Engineer: The target is a bacterial OmpR/PhoB-type domain-containing protein, possibly just one domain of it: MGKLLLLTLNEQEENAIDKIISALADYIELETVQVVPASVLSFPGLEIKQNQRKVFQDGKEINLTRLEYNTLVLLASNPGIVFTQTQIFEAVWNMDSDSCHSSVVNVIYNLRKKIEPNSKNPTYIKTVLGVGYKFDI

The starting minibinder has 71 residues: SSNRLIIARLKGSEDEIIIQIIKDEDGEVSNVYAFVPDNEEVEKELLSLLRKYFPGKKVRVFRIFRERRRR

Predicted structure:
């Protein structure tokens, strides 16, 4: 109770988002601005509490590396979108760093081992042959 | 005062635009990513806006596609 991790946007960040959305009004229809007190992504057997950077499989907390967590959030926040390895790398890895030792393939492999009931037949993170990966229940 | 995931729909399309803000261990914004359908005008404008309002942050806009389940 006394130390709630503040996983929210501050006032400046919220104002910036509001201005960006307003400036794009000619191109977009705002479908949802969810002030999501939990950027909580809930799926059968898997829960991601983004405000706390915690992941639960069947109610048990799972420890992910930073790359694994960020990859999971990228995919799970965008169900059905197929991301290429390059897109995952650019979104999750530092684009200016050539020193990344873990490949996207290795991170997906390790992530599946930790969150999939059967990593040989994944139910969350699926390969789209010749293209990349998606989150699709 | 919330963590955010912004979802907007591109006018005249079923496609969505997604903006993700990534914070470091200190709670400071480190990366801002946007995922857009193949639309050069929206991509350029969004990149310009993200750079303007998140100066000094790692800003990237990615063109993506969404796999449809229809055949």
């Amino acid at each position: 109770m006394g130390k709630l991790l503040l996983l929210t946007l501050n006032e400046q960040e919220e104002n910036a988002i509001d201005k960006i959305i307003s400036a794009l009004a000619d191109y977009i229809e705002l479908e949802t601005v969810q002030v999501v007190p939990a950027s909580v992504l809930s799926f059968p057997g898997l829960e991601i509490k983004q405000n706390q950077r915690k992941v639960f499989q069947d109610g048990k907390e799972i420890n992910l590396t930073r790359l694994e967590y960020n990859t999971l959030v990228l995919l799970a926040s965008n169900p059905g979108i197929v991301f290429t390895q390059t897109q995952i790398f650019e979104a999750v890895w530092n684009m200016d760093s050539d020193s990344c030792h873990s490949s996207v393939v290795n991170v997906i492999y390790n992530l599946r081992k930790k969150i999939e009931p059967n990593s040989k037949n994944p139910t969350y993170i699926k390969t789209v042959l010749g293209v990349g990966y998606k989150f699709d229940i | 005062s919330s963590n955010r995931l912004i979802i907007a729909r591109l006018k005249g399309s079923e496609d969505e635009i997604i903006i993700q803000i990534i914070k470091d261990e200190d709670g400071e914004v480190s990366n801002v990513y946007a995922f857009v359908p193949d639309n050069e005008e929206v991509e350029k404008e969004l990149l310009s806006l993200l750079r303007k309002y998140f100066p000094g942050k790692k800003v990237r806009v990615f063109r993506i596609f969404r796999e449809r389940r229809r055949r």

Where does it sit?

Analyst: It covers a hydrophobic patch around target Ile17, Ile20 and Leu24, and a second surface including Ile81, Phe83 and Ala91. The structures are computed, and each outcome reflects a model's assessment of the interface, not a measurement.

Engineer: The first trial is Leu46Tyr, in the binder's helix. How does it fare?

Analyst: It ranks lower. Leu46 only grazes target Ile20 and Leu24. A bulky, more polar tyrosine may fit poorly there, but the mutant cannot be placed reliably, so the cause is uncertain.

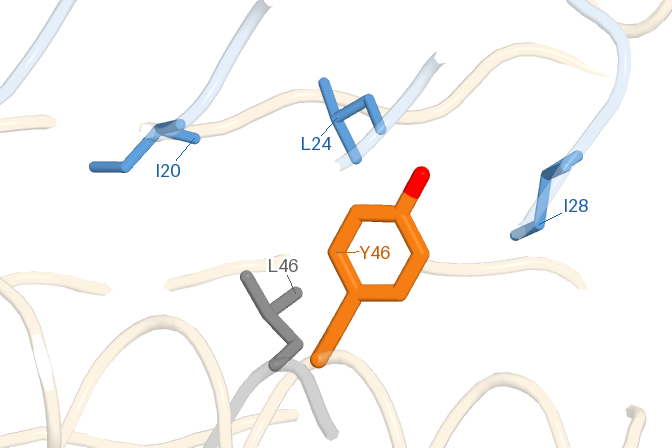
Leu46Tyr is shown near target Ile20, Leu24 and Ile28, with the old side chain gray, the new one orange and target residues blue. These views use one predicted model apiece and draw its polar contacts as dashes; the description keeps to bonds found in a majority of the models.

Engineer: What about Tyr33Leu, in the third strand?

Analyst: That comes out ahead in the prediction and becomes the current lead. Tyrosine rests against target Ala91 and hydrogen-bonds to its backbone. Leucine keeps the packing without the bond, suggesting that nonpolar fit matters more here than the hydroxyl.

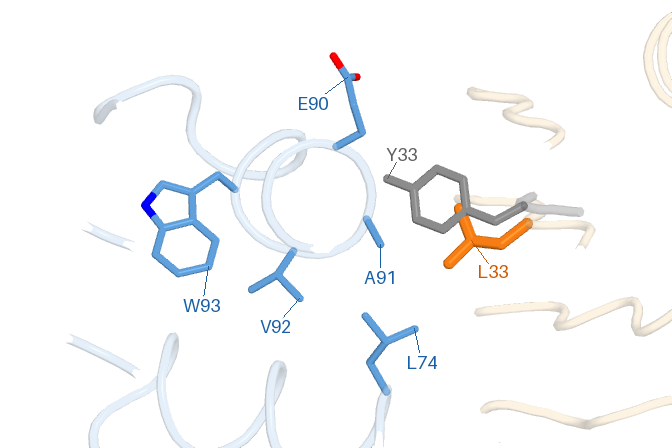
Tyr33Leu is shown with target Leu74, Ala91 and Val92.

Engineer: And Leu5Asn, in the first strand?

Analyst: It ranks about the same, so the current lead stays. Leu5 pairs its backbone with target Val36 and touches Ser77, whereas asparagine hydrogen-bonds to the Ser77 backbone. Binder Phe62 gains contact with target Ala91, while binder Arg60 loses its salt bridge to target Glu90. These changes may cancel.

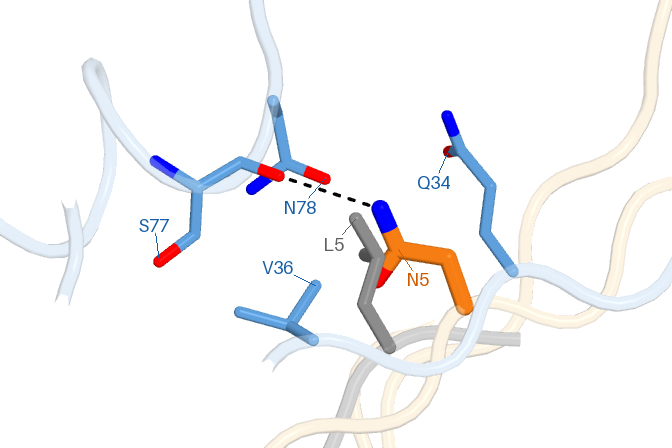
Leu5Asn appears beside target Val36 and Ser77.

Engineer: What does Gln20Met do in the second strand?

Analyst: It comes out level and is not kept. Glutamine brushes target Leu74 and Asn78, while methionine settles against Leu74. That added nonpolar contact apparently brings little net benefit.

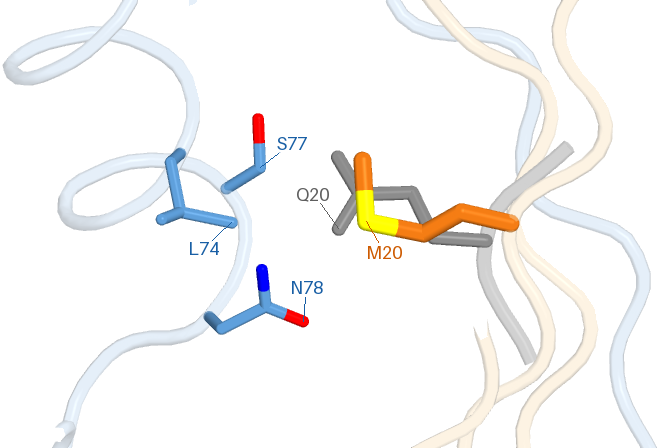
Gln20Met is shown with target Leu74, Ser77 and Asn78.

Engineer: What if Leu5Asn comes with Arg9Pro, also in the first strand?

Analyst: The pair ranks far higher, and both join Tyr33Leu in the current lead. Arg9 has a backbone hydrogen bond with target Glu31; proline bonds with Glu29 instead and lies against Thr32. Asn5 keeps the backbone pairing with target Val36. Nearby, binder Arg4 gains a salt bridge to target Glu13, and binder Ile6 reaches target Ile21 and Val35.

Since Leu5Asn alone is neutral, proline appears responsible, by itself or together with asparagine. Its ring restricts the backbone, which may hold the strand in a shape that suits the target.

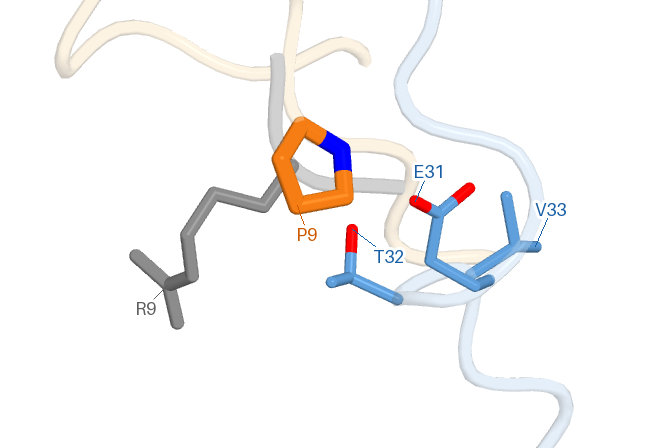
Arg9Pro is shown with target Glu31, Thr32 and Val33.

Engineer: How does Val42Phe do, in the helix?

Analyst: The ranking hardly moves, so valine stays. Both side chains touch target Tyr27, and phenylalanine also reaches Leu24. The helix packs more extensively, but binder Glu41 loses its hydrogen bond to target Tyr27, and binder Arg63 its bond to target Gln87, possibly offsetting the gain.

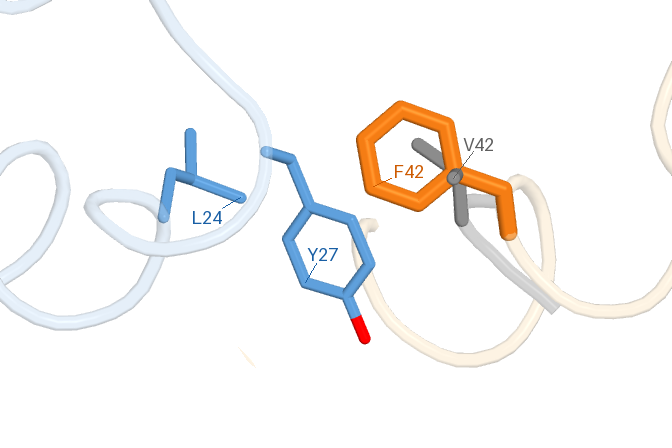
Val42Phe appears beside target Leu24 and Tyr27.

Engineer: The next trial combines two loop mutations, Asn39Arg and Arg66Phe. What happens?

Analyst: The design is far less likely to bind, by the model. Position 39 has no consistent target contact either way, and position 66 touches target Ile81 with either side chain. Elsewhere, binder Arg4 loses its salt bridge and binder Leu33 loses contact with target Ala91. That suggests a wider disturbance, which cannot be assigned to either mutation alone.

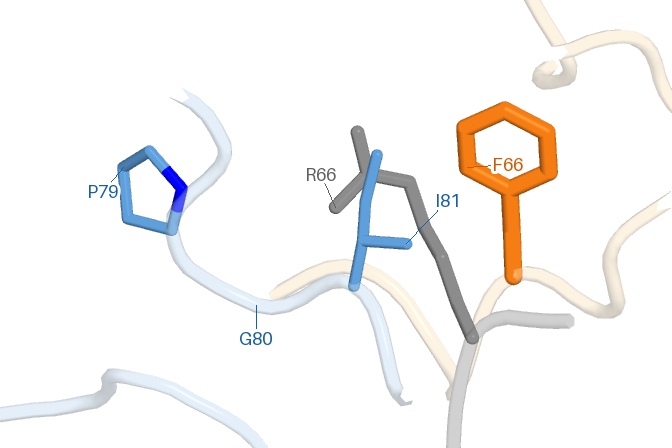
Arg66Phe is shown with target Pro79, Gly80 and Ile81.

Engineer: And Ala8Leu, back in the first strand?

Analyst: It comes out behind in the prediction. Alanine touches target Ile28, and leucine adds target Ile21 and Val33. However, binder Ile6 loses its own contact with target Ile21, and the salt bridge from binder Arg4 disappears. Leucine suits this greasy surface chemically, but its bulk may displace its neighbors.

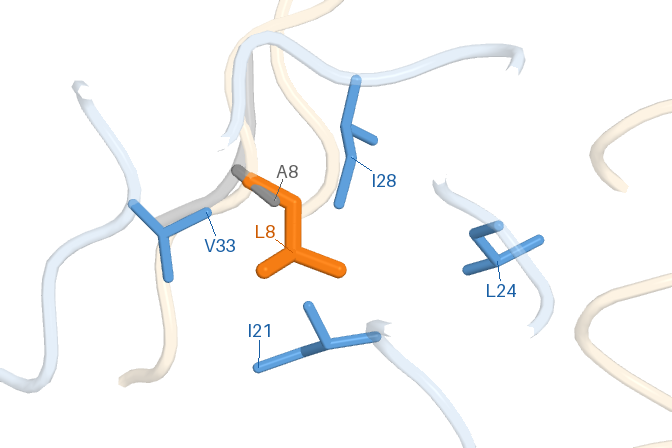
Ala8Leu is shown among target Ile21, Leu24, Ile28 and Val33.

Engineer: What about Asn3Arg, just before that strand?

Analyst: That is expected to reduce affinity. Asn3 pairs its backbone with target Ala38, while arginine gives up that bond and leans on target Val73. Binder Arg4 again loses target Glu13. The new side-chain contact seems a poor substitute for anchoring the start of the strand.

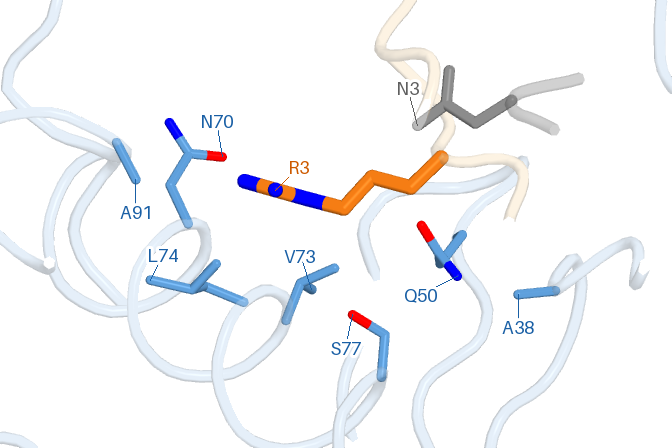
Asn3Arg appears with target residues including Ala38, Val73 and Ser77.

Engineer: How does Ile64Val fare, in the loop after the fourth strand?

Analyst: It ranks higher and joins the current lead. Isoleucine contacts target Ile81, whereas valine, one carbon smaller, meets both Ile81 and Phe83. Binder Phe65 and Arg66 gain contacts with target Val131 and Gly80, respectively, and binder Gln20 now hydrogen-bonds to target Ser77. Trimming the side chain may let the loop seat more closely.

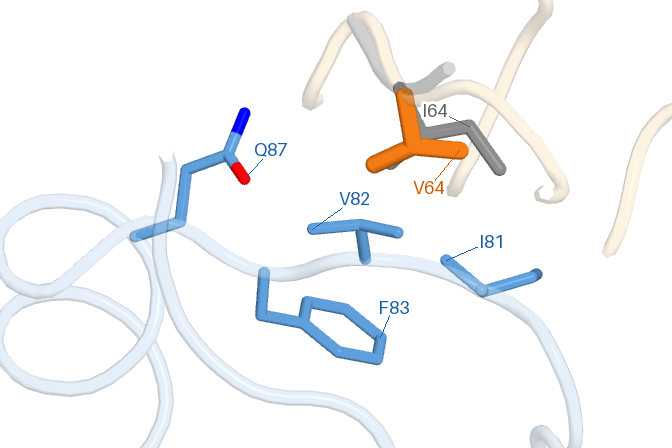
Ile64Val is shown with target Ile81, Val82, Phe83 and Gln87.

Engineer: And Gln20Asn together with Glu67Arg?

Analyst: The pair ranks lower. Asparagine loses the bond to target Ser77 and only skims Asn78. Arg67 keeps the backbone bond to target Gly80 and touches Val128, but the salt bridge to target Lys134 is gone. A positive charge near that lysine is plausibly unfavorable, though this trial cannot separate the two mutations.

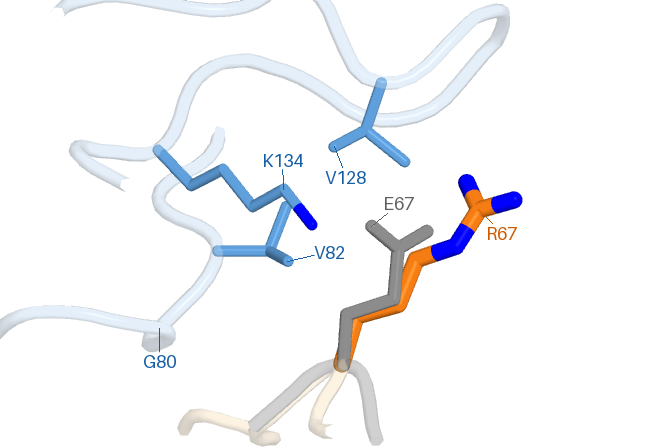
Glu67Arg appears near target Gly80, Val128 and Lys134.

Engineer: What does Phe62Tyr do, in the fourth strand?

Analyst: By the model, it makes binding less likely. Phenylalanine lies against target Gln87, Glu90 and Ala91. Tyrosine adds a hydrogen bond to Glu90 but loses Ala91, and binder Gln20 loses its bond to target Ser77. As at binder position 33, the surface around Ala91 seems to prefer a side chain without a hydroxyl.

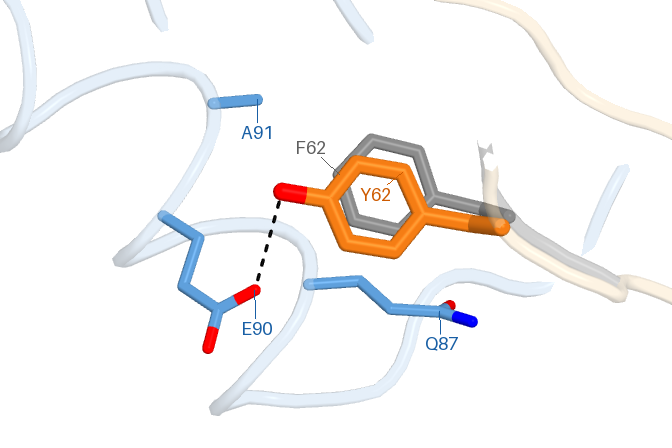
Phe62Tyr is shown with target Gln87, Glu90 and Ala91.

Engineer: And Arg66Asn?

Analyst: It falls behind in the prediction. In the current lead, this loop arginine hydrogen-bonds to the backbone of target Pro79 and touches Gly80. Asparagine touches Gly80 and Ile81 but lacks that bond, perhaps because it is too short. Neighboring binder Phe65 also loses target Val131.

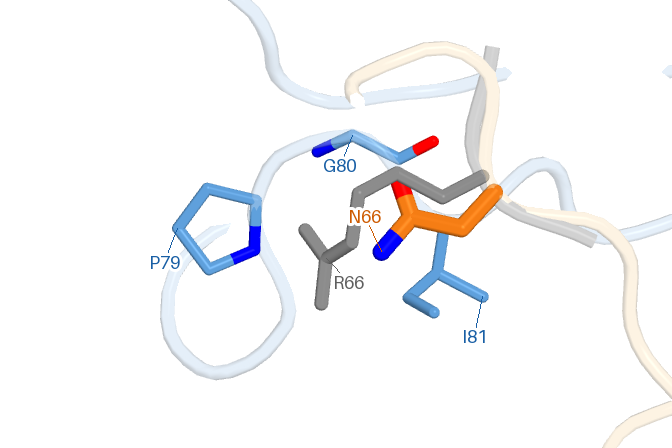
Arg66Asn appears beside target Pro79, Gly80 and Ile81.

Engineer: How about Val42Tyr, in the helix?

Analyst: It roughly ties with the current lead and is not kept. Tyrosine rests on target Tyr27 as valine does. Binder Leu46 and Leu50 gain some packing, while binder Glu41 loses some. With phenylalanine also neutral, this position seems to tolerate a ring without profiting from it.

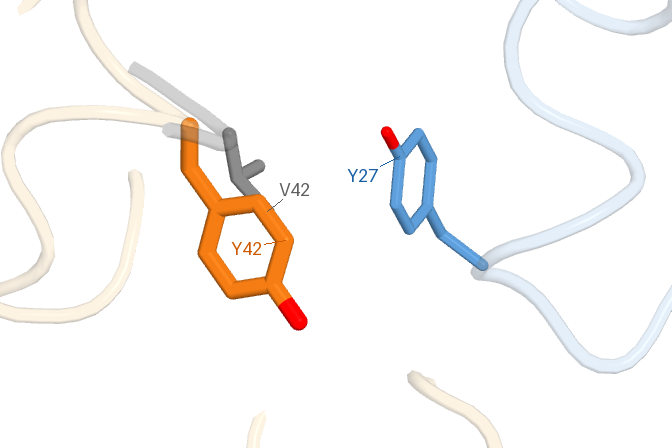
Val42Tyr is shown beside target Tyr27.

Engineer: What happens with Leu50Trp, further along the helix?

Analyst: Affinity is expected to drop. Leucine only grazes target Ile20. Tryptophan contacts target Leu7, and the binder shifts position. Binder Arg4 loses its salt bridge to target Glu13, and binder Ile6 trades target Ile17 and Val35 for Ile21. The large ring probably cannot fit the earlier arrangement.

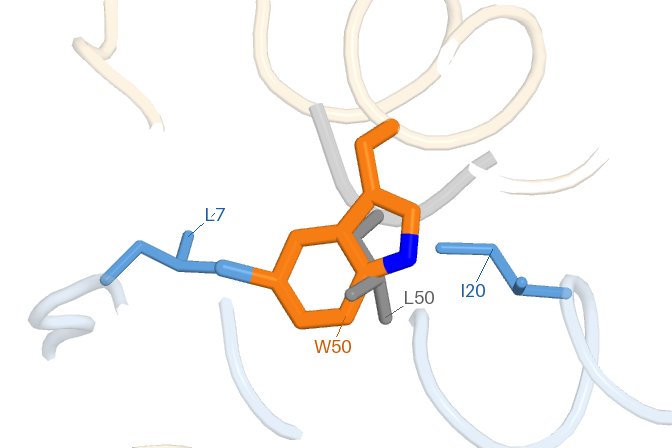
Leu50Trp is shown near target Leu7 and Ile20, with the old binder laid onto the new pose.

Engineer: And Gln20Asn by itself?

Analyst: It ranks lower. The hydrogen bond to target Ser77 gives way to a faint contact with Asn78, probably because the shorter side chain cannot reach. Methionine, similar in length to glutamine, is neutral in an earlier design, which also fits a need for reach. Since Gln20Asn is unfavorable alone, the effect of Glu67Arg in the paired trial remains uncertain.

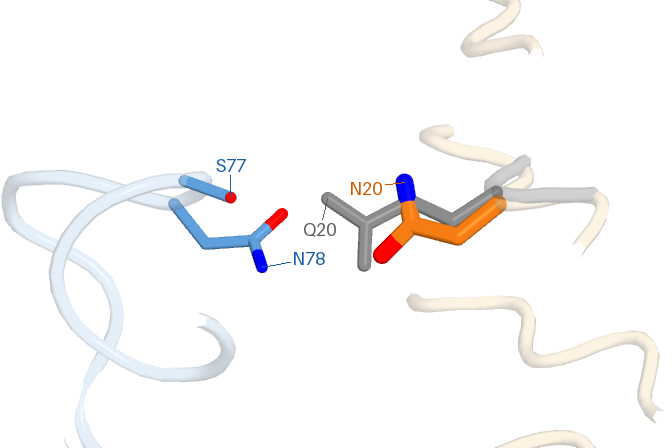
Gln20Asn appears with target Ser77 and Asn78.

Engineer: Which design is best overall?

Analyst: The one carrying Leu5Asn, Arg9Pro, Tyr33Leu and Ile64Val. It ranks far higher than the start, with a confidently predicted interface. Its sequence is: SSNRNIIAPLKGSEDEIIIQIIKDEDGEVSNVLAFVPDNEEVEKELLSLLRKYFPGKKVRVFRVFRERRRR

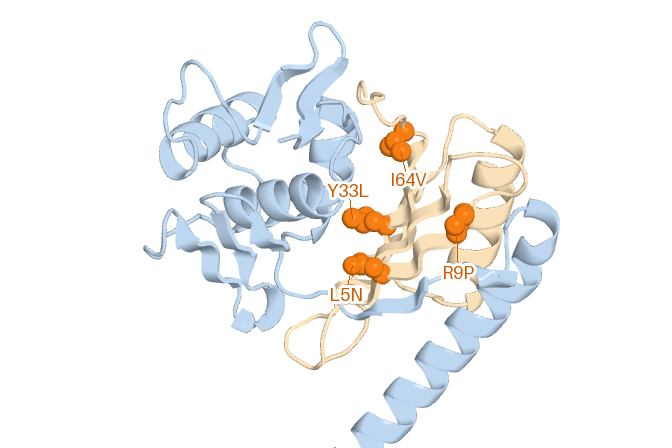
The final complex shows the target in pale blue and the binder in pale orange, with side chains that differ from the start as orange spheres.

Engineer: So what does this target want from a binder?

Analyst: The predictions favor backbone pairing from binder positions 3, 5, 7 and 9 to target Ala38, Val36, Gln34 and Glu29. Along that stretch, they favor a positive Arg4 facing target Glu13 and Glu14, a hydrophobic Ile6, a small Ala8, and Pro9 in combination with Asn5. Binder Leu49, Tyr53 and Phe54 cover the hydrophobic patch around target Ile20 and Leu24, while binder position 42 accepts valine or an aromatic ring.

On the second surface, they favor nonpolar binder Leu33 and Phe62 against target Ala91, and a compact Val64 against target Ile81 and Phe83. Polar binder residues with enough reach complete the modelled interface: Gln20 to target Ser77, Arg66 to target Pro79 and, with less certain benefit, Glu67 to target Lys134.

They disfavor extra bulk at binder positions 8, 46 and 50, arginine at 3, tyrosine at 33 or 62, and shortening 20 or 66 to asparagine. An added contact is best judged alongside what its neighbors lose.